Researcher: The target is a head-tail adaptor protein from Sphingomonas, possibly a single domain of it.

Target sequence: MARASLATRLRERVVIQRNDRTKSGTGFVSKWVDVAPVFAEVLPIKGGGEAFAQGIQRQTEFFRVTLRFRSDVTPQHRLIWKKRGGVDQALDIRTCADPDNRGEALLIHAETGVPA

Starting nanobody: QVQLQESGGGSVQAGGSLTLSCAASGYDLGFAIIGWFRQAPGKENEGVAAIWLGSGITTYADSVKGRFTISRDNAKDTVYLRMNSLKPEDTAIYYCASLNFDLRPLDVDLYWGQGTQVTVSS

Backbone model:
């Protein structure tokens, strides 16, 4: 049978966040603020992707995240994955694209494990 | 199919600089990440730096931070590794590698170049 529809694949809860910088004295204060809660498909990238990521920084994993199409998400945003029964996971956005240019989905490649 | 071609290797004195190039072709590079890896004699392959071609976002191994810079050209078909303050420990064969993400299941192909030798003498 054909692949499951986009709607049936979007089962994970994710919050899109932007980083707001405001002036504070001689510098800036950065704060992550919520833009929107959305449903997403969140899948780990395995095989060559895992080896590549961990070969450079051992705590890094790559994820593919699919949302319904929207034009306001950029690599300056991040995602907070609200895992079922787990601790929230920040996913740093690395690419965003409409994969087939049909205005149906937004395909995101993201990373975890960025050291402070 | 993806093709990667490294160039720019050679010999240099410690403290010197070299720039490596990786020419990439064969697919839509907006979805690619390209990285440099190296293998010294008797050691395992290790990652050095990577760049997401679509966004330009970079990652570095701790051993090269502040000394090496990865970048891309405007056409996104050539990736550079500028290596400054070279040490004898940087001596290795340097390989360009890429992941070609696609829309299908999470089977991500890893492609390698042929390698280029960098030798740093004390």
């Amino acid at each position: 049978m054909a692949r499951a529809s986009l709607a049936t694949r979007l089962r994970e809860r994710v919050v899109i966040q932007r980083n707001d910088r405001t002036k504070s004295g001689t510098g800036f204060v950065s704060k992550w603020v919520d833009v929107a809660p959305v449903f997403a498909e969140v899948l780990p990238i395995k095989g060559g992707g895992e080896a590549f990521a961990q070969g450079i920084q051992r705590q890094t994993e790559f994820f593919r995240v699919t949302l319904r199409f929207r034009s306001d998400v950029t690599p300056q945003h991040r995602l907070i994955w609200k895992k079922r029964g787990g601790v929230d996971q920040a996913l740093d956005i690395r690419t965003c694209a409409d994969p087939d240019n049909r205005g149906e989905a937004l395909l995101i490649h993201a990373e975890t494990g960025v050291p402070a | 199919q993806v093709q990667l071609q490294e160039s720019g290797g050679g010999s240099v004195q410690a403290g010197g600089s070299l720039t490596l190039s990786c020419a990439a072709s064969g697919y839509d590079l907006g979805f690619a990440i390209i990285g440099w890896f190296r293998q010294a004699p008797g050691k395992e392959n290790e990652g050095v730096a990577a760049i997401w071609l679509g966004s330009g976002i970079t990652t570095y191994a701790d051993s090269v931070k502040g000394r090496f810079t990865i970048s891309r050209d405007n056409a996104k078909d050539t990736v550079y590794l500028r290596m400054n303050s070279l040490k004898p420990e940087d001596t290795a064969i340097y390989y360009c590698a890429s992941l070609n993400f696609d829309l299908r299941p999470l089977d991500v192909d890893l492609y390698w170049g042929q390698g280029t030798q960098v030798t740093v003498s004390s």

Modeller: All structures and binding effects here are computational predictions, and none comes from experimental measurement.

Researcher: The first step is S55N+V108A, numbered sequentially along the chain. Ser55 in CDR2 hydrogen-bonds to the backbone of target Arg94, and Val108 in CDR3 rests on target Ile45. What happens?

Modeller: The pair is far inferior by the score. Asn55 only grazes target Arg94, while Ala108 makes backbone hydrogen bonds with target Lys46 and Gly48. Binder Phe31 and Trp52 also lose contacts. This step alone cannot say which mutation is responsible.

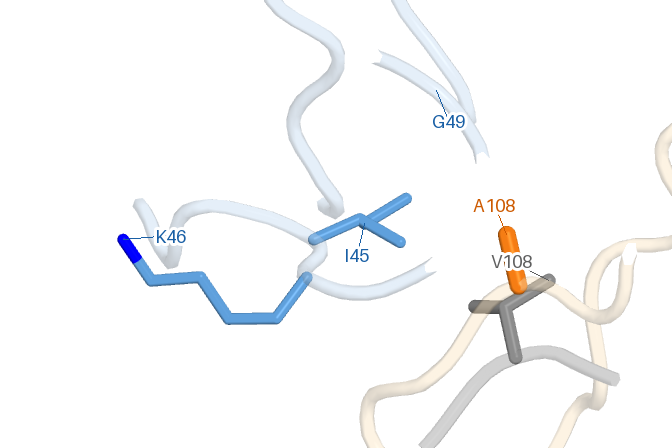
V108A beside target Ile45, Lys46 and Gly49, with the old side chain gray, the new one orange and target residues blue. Here and below, any dashes link polar atoms that lie close in one sampled model; the text counts only contacts that most of the models share.

Researcher: What about S55N+I57T? Both CDR2 residues meet target Arg94, the serine by its hydrogen bond and the isoleucine by packing.

Modeller: It comes out far behind in the prediction. Thr57 keeps the packing, but Asn55 merely brushes target Pro75, Ile93 and Arg94. Both steps share S55N, so the longer amide may fit poorly here.

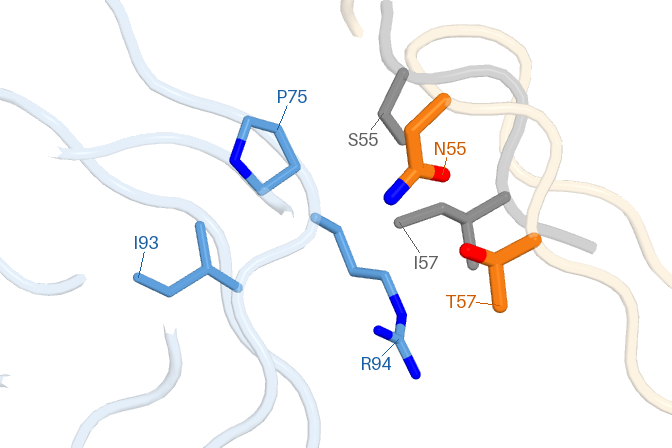
S55N+I57T with target Pro75, Ile93 and Arg94.

Researcher: Next is F31Y+P105T+D107Y+V108A. Phe31 in CDR1 lies against target Ala97 and His109. In CDR3, Pro105 skims target Arg64, Asp107 has no steady partner, and Val108 sits on target Ile45.

Modeller: This set is predicted to stabilize the complex and becomes the parent sequence. Tyr31 shifts to target Thr95, and Thr105 remains peripheral. Tyr107 lies on target Lys46 and Gly47, while Ala108 bonds to the backbone of target Lys46 and Gly48. Closer pairing with that glycine-rich stretch may explain the gain, though no mutation is isolated. Binder Ser55 loses its hydrogen bond, so that bond appears dispensable.

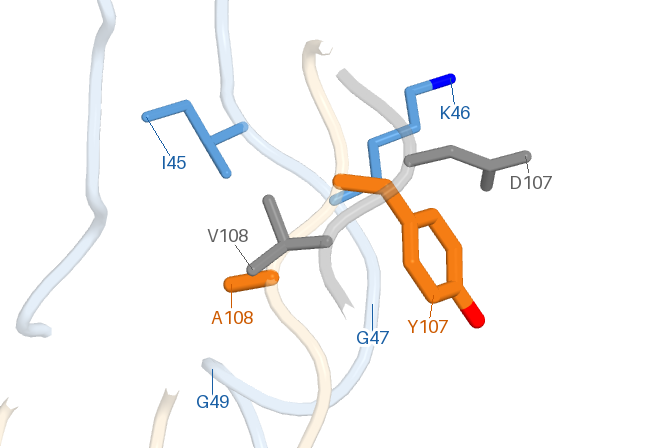
V108A+D107Y with target Ile45, Lys46, Gly47 and Gly49.

Researcher: And L99V+A108I? Leu99 in CDR3 touches target Gly48, Gly49, Phe52 and Phe62, and Ala108 has those two backbone bonds.

Modeller: The prediction puts it far behind the parent sequence. Val99 no longer reaches target Gly48 or Phe62. Ile108 packs against target Ile45 and Gly49 but gives up the bond to Gly48. Valine may be too short, or isoleucine too bulky for close backbone pairing.

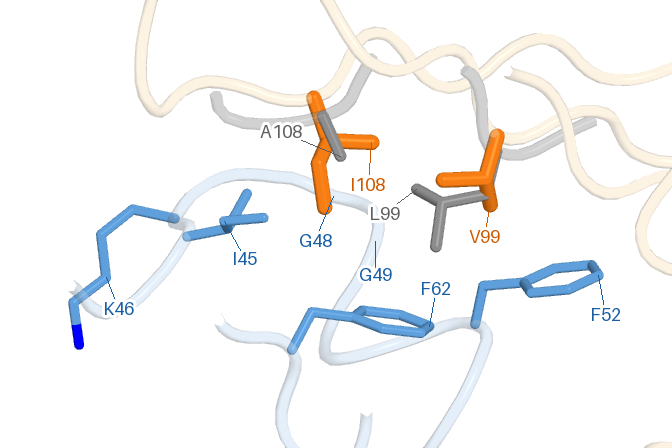
A108I+L99V with target Ile45, Lys46, Gly48, Gly49, Phe52 and Phe62.

Researcher: Take G30L+L99I+F101N+L106Y. Gly30 in CDR1 grazes target Thr95, and Leu99 reaches both target phenylalanines. In CDR3, Phe101 covers target Ile45, Phe62 and His109, while Leu106 touches target Leu43 and Arg64 and pairs with the Lys46 backbone.

Modeller: It is predicted to destabilize the complex severely. No reliable binding arrangement emerges, so there are no new contacts to read. Putting a small polar amide on a largely hydrophobic patch is one plausible cause among the four mutations.

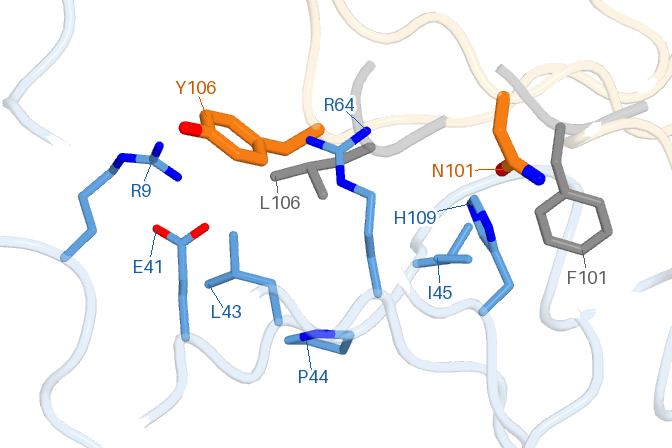
L106Y+F101N with target Leu43, Ile45, Arg64 and His109.

Researcher: What does L103P do alone? This CDR3 leucine contacts target Ala97 and Leu107, and its backbone bonds to target Arg64.

Modeller: It is about level by the score and is not kept. Pro103 retains the backbone bond and nestles against target Pro99, Leu107 and His109. One nonpolar contact seems to substitute for another.

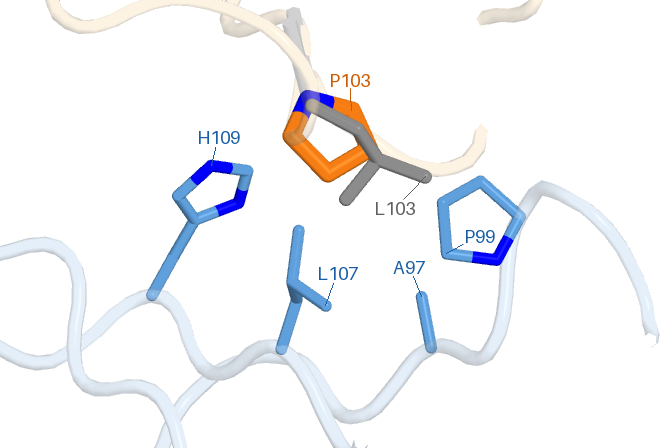
L103P with target Ala97, Pro99, Leu107 and His109.

Researcher: How does Y31S fare, given that the tyrosine rests on target Thr95?

Modeller: That mutation is inferior by the score. Ser31 finds no lasting partner, and binder Leu103 slips off target Ala97. Serine is probably too small to reach this strand of the target.

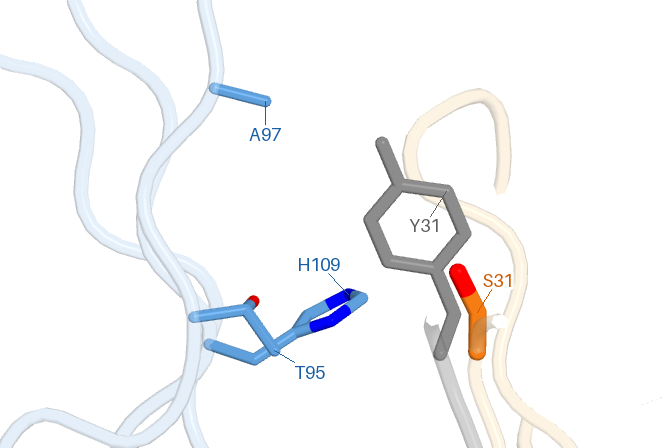
Y31S with target Thr95, Ala97 and His109.

Researcher: Now A50S+F101S+L106I+L110W. Ala50 in CDR2 touches target Phe52, and Leu110 in CDR3 touches target Gly48 and Phe52. Phe101 sits over target Ile45, Phe62 and His109, and Leu106 by target Leu43, Lys46 and Arg64.

Modeller: This comes out far behind, and the prediction cannot place the nanobody with confidence. Again a small polar residue replaces Phe101, which suggests that site needs hydrophobic bulk. Both such steps also alter binder Leu106, however, and tryptophan could crowd position 110.

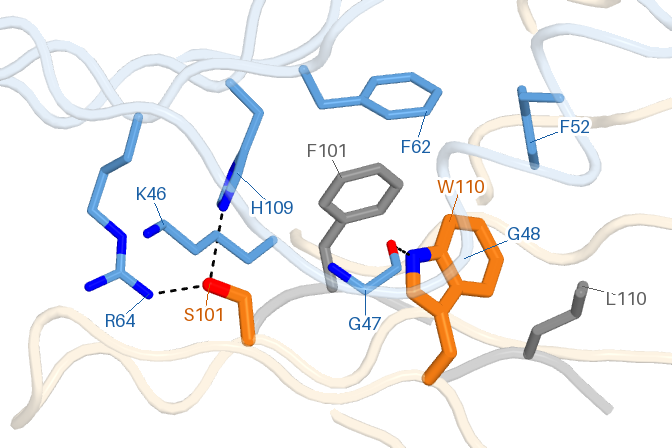
L110W+F101S with target Gly48, Phe52, Phe62 and His109.

Researcher: What of Y31M+F101L+L103Y+L110M? Tyr31 meets target Thr95; Phe101, target Ile45, Phe62 and His109; Leu103, target Arg64, Ala97 and Leu107; and Leu110, target Gly48 and Phe52.

Modeller: The prediction is essentially unchanged, so the parent sequence stays. Tyr103 packs more widely and hydrogen-bonds to target Thr95 and the Cys96 backbone. Met110 preserves its contacts, but Leu101 loses target Phe62 and Met31 hardly reaches the target. Gains and losses may cancel.

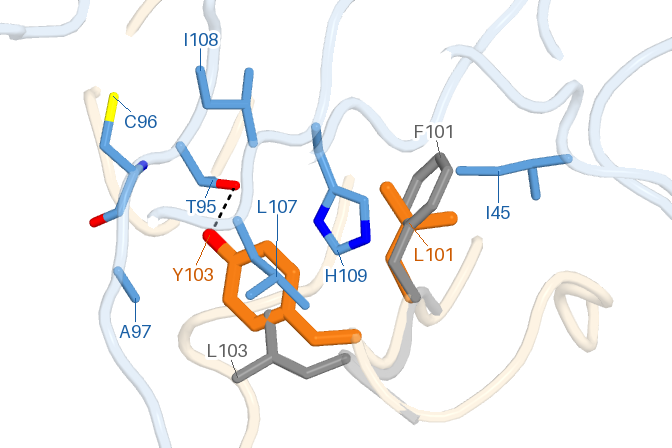
L103Y+F101L with target Ile45, Thr95, Cys96, Ala97 and His109.

Researcher: Consider Y31F+W52Y+L99K+A108V. Trp52 in CDR2 spans target Phe62, Arg94 and Thr95. Tyr31 also touches target Thr95, Leu99 touches both target phenylalanines, and Ala108 bonds to target Lys46 and Gly48.

Modeller: Together they are predicted to destabilize the complex. Phe31 adds target Ala97 and His109, and Tyr52 hydrogen-bonds to target Glu111. However, Tyr52 and Lys99 both leave target Phe62, and Val108 loses the bond to target Gly48. Uncovering that aromatic ring and bringing a charge beside target Phe52 may outweigh the additions.

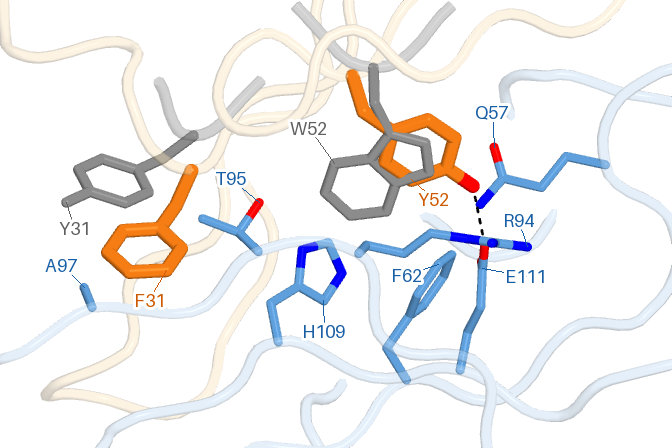
W52Y+Y31F with target Phe62, Arg94, Thr95, His109 and Glu111.

Researcher: And D102S? That CDR3 aspartate is only just in contact with target His109.

Modeller: It is superior by the score and joins the parent sequence. Ser102 makes a backbone hydrogen bond to target His109, although binder Leu103 loses its bond to target Arg64. A small neutral residue may let the loop settle without the cost of partly burying an unpaired charge.

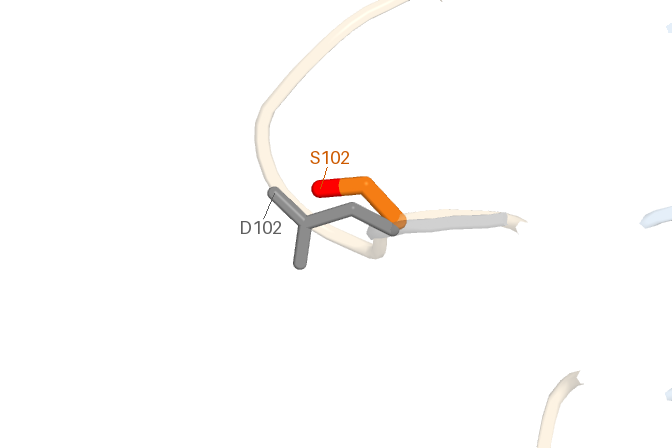
D102S, with no target residue near enough to be drawn.

Researcher: What happens with I33P, where the CDR1 isoleucine packs against target Phe52 and Phe62?

Modeller: Proline comes out behind in the prediction. It touches the same two rings, so its own contacts do not explain the result. Nearby, binder Tyr31 changes partners and binder Trp52 leaves target Arg94, hinting that the constrained backbone shifts the fit.

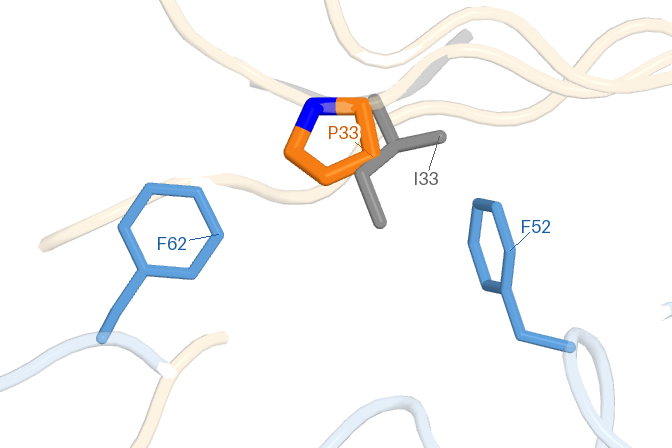
I33P with target Phe52 and Phe62, the old binder laid onto the new pose.

Researcher: Then I33L+L99E+F101L+L103F. Ile33 and Leu99 share target Phe52 and Phe62, Phe101 covers target Ile45, Phe62 and His109, and Leu103 touches target Ala97.

Modeller: By the score, this combination is inferior. Leu33 keeps both rings, and Phe103 spreads widely over the target. Glu99 bonds to the backbone of target Gly49 but loses Phe62, and Leu101 loses target Ile45. Extra packing at 103 apparently cannot offset a thinner, more polar hydrophobic centre.

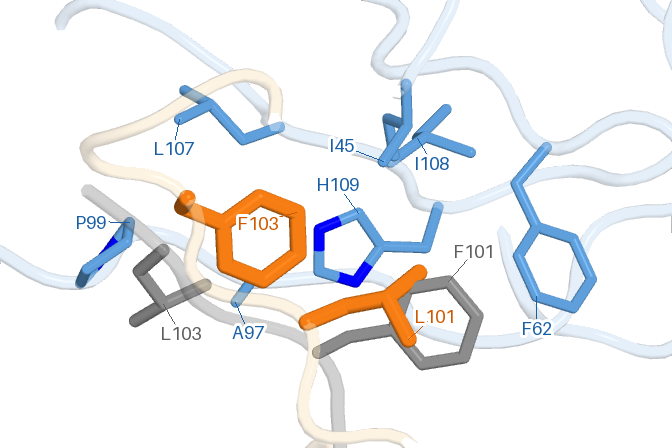
L103F+F101L with target Ile45, Phe62, Ala97, Pro99, Leu107 and His109.

Researcher: How about I33L+L106D? Ile33 lies on the two target phenylalanines. Leu106 contacts target Leu43 and Arg64 and pairs with the backbone of target Lys46.

Modeller: This pair comes out ahead in the prediction and is carried forward. Leu33 holds the same partners. Asp106 keeps the Leu43 contact and backbone pairing while adding a salt bridge to target Lys46. Binder residues 102 and 103 also gain backbone bonds to target Arg64. An acid suits this basic neighbourhood, which is a likely reason, though neither mutation is tested alone.

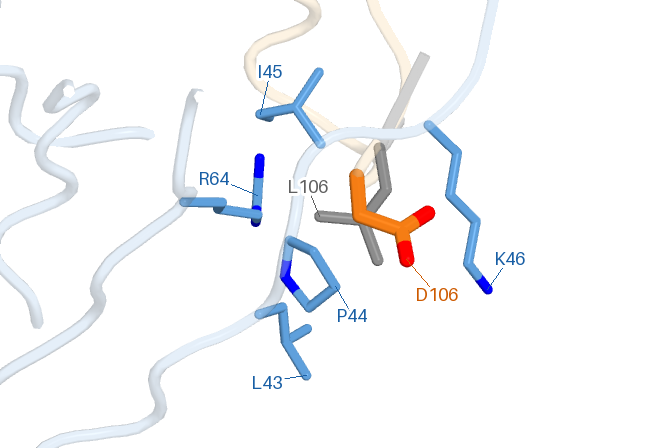
L106D with target Leu43, Pro44, Ile45, Lys46 and Arg64.

Researcher: What about S98N, at a CDR3 serine that just skims target Phe52?

Modeller: The mutation is predicted to destabilize the complex. Asn98 has no steady target contact, and the binder's framework Trp112 comes away from target Ala51. The contacts explain little, though a larger residue might disturb the base of the loop.

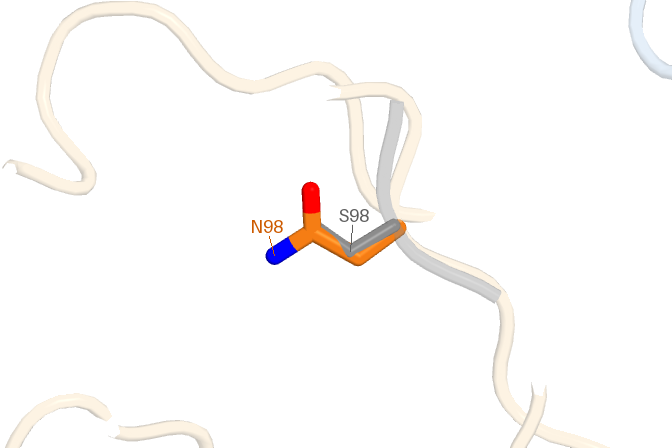
S98N, with no target residue close enough to appear.

Researcher: Next comes I57L+F101I+S102R+Y107G. Ile57 rests on target Arg94, and Phe101 on target Ile45, Phe62 and His109. Ser102 bonds through its backbone to target Arg64 and His109, and Tyr107 covers target Lys46 and Gly47.

Modeller: It is inferior by the score, and by a wide margin. Leu57 keeps its contact, but Ile101 loses target Phe62, Arg102 loses both bonds, and Gly107 scarcely touches target Lys46. Any of these losses could matter, and arginine may also be repelled by target Arg64.

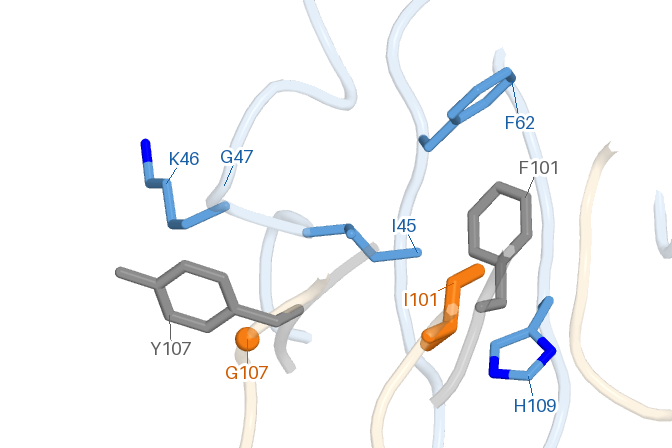
F101I+Y107G with target Ile45, Lys46, Gly47, Phe62 and His109.

Researcher: And Y31G+L33F+S55T+Y107S? Tyr31 now touches target Ala97; Leu33, target Phe52 and Phe62; Ser55, target Pro75; and Tyr107, target Lys46 and Gly47.

Modeller: The prediction places it behind the parent sequence. Phe33 and Thr55 retain their partners, whereas Gly31 and Ser107 make almost no contact. Losing the two tyrosine rings is the likeliest cost, consistent with Y31S.

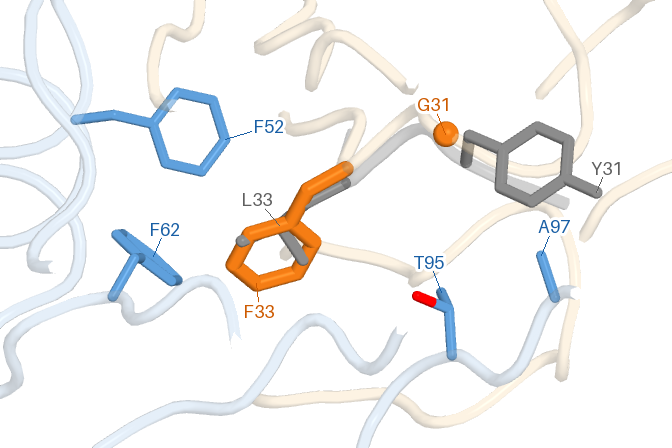
L33F+Y31G with target Phe52, Phe62, Thr95 and Ala97.

Researcher: Take G35V+L103Y+T105Y+L110N. Gly35 in CDR1 grazes target Phe52. Leu103 and Thr105 make backbone bonds to target Arg64, Leu103 also touches target Leu107, and Leu110 lies on target Gly48 and Phe52.

Modeller: These are predicted to destabilize the complex. Val35 presses on target Phe52 and Ile56, while binder Leu33 loses Phe52, so the valine may crowd that ring. Tyr103 moves to target Pro99, Tyr105 loses its bond, and Asn110 adds one to the backbone of target Gly48. The blame cannot be divided.

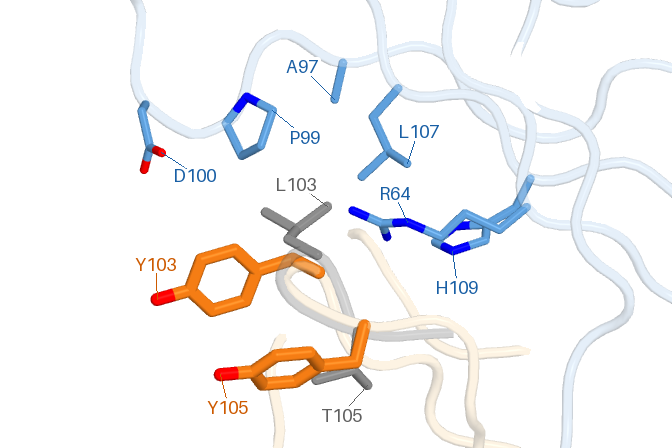
L103Y+T105Y with target Arg64, Ala97, Pro99, Leu107 and His109.

Researcher: What does L110T do, replacing the leucine on target Gly48 and Phe52?

Modeller: It comes out roughly even in the prediction and is not adopted. Thr110 still touches target Phe52 and hydrogen-bonds to the Gly48 backbone, while binder Ser102 loses its bond to target His109. The exchange appears balanced.

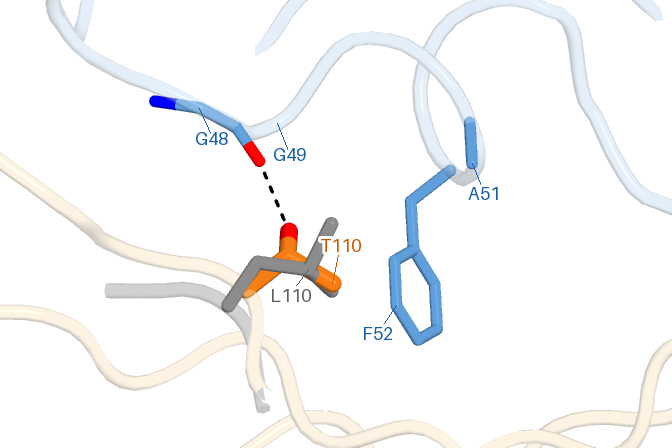
L110T with target Gly48, Gly49, Ala51 and Phe52.

Researcher: Which design is best overall?

Modeller: The one carrying F31Y+I33L+D102S+P105T+L106D+D107Y+V108A. It is far superior to the start by the score, and its interface is predicted with confidence.

Final nanobody: QVQLQESGGGSVQAGGSLTLSCAASGYDLGYALIGWFRQAPGKENEGVAAIWLGSGITTYADSVKGRFTISRDNAKDTVYLRMNSLKPEDTAIYYCASLNFSLRTDYADLYWGQGTQVTVSS

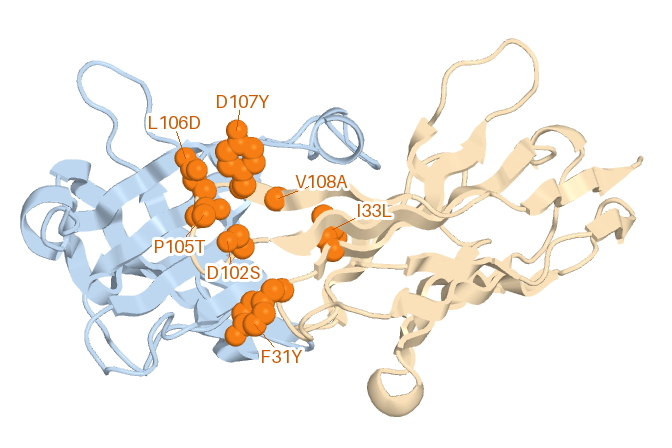
The whole final complex, with the target pale blue, the binder pale orange and side chains that differ from the start as orange spheres.

Researcher: What does this target want from a binder?

Modeller: The predictions favor hydrophobic cover around target Phe52, Phe62 and Ile45, supplied by binder Leu33, Phe37, Trp52, Leu99 and Phe101. They also favor CDR3 backbone bonds along target Lys46, Gly48, Arg64 and His109. The best design supports these with a small neutral residue at 102, an acid at 106 facing target Lys46, an aromatic ring at 107 and alanine at 108. Binder position 31 benefits from a large side chain, while 103 and 110 tolerate some variety.

The predictions disfavor proline at binder position 33, serine at 31 and asparagine at 98. Asparagine at 55 and small polar or charged residues at 99 or 101 also look best avoided, though that evidence comes only from combined mutations.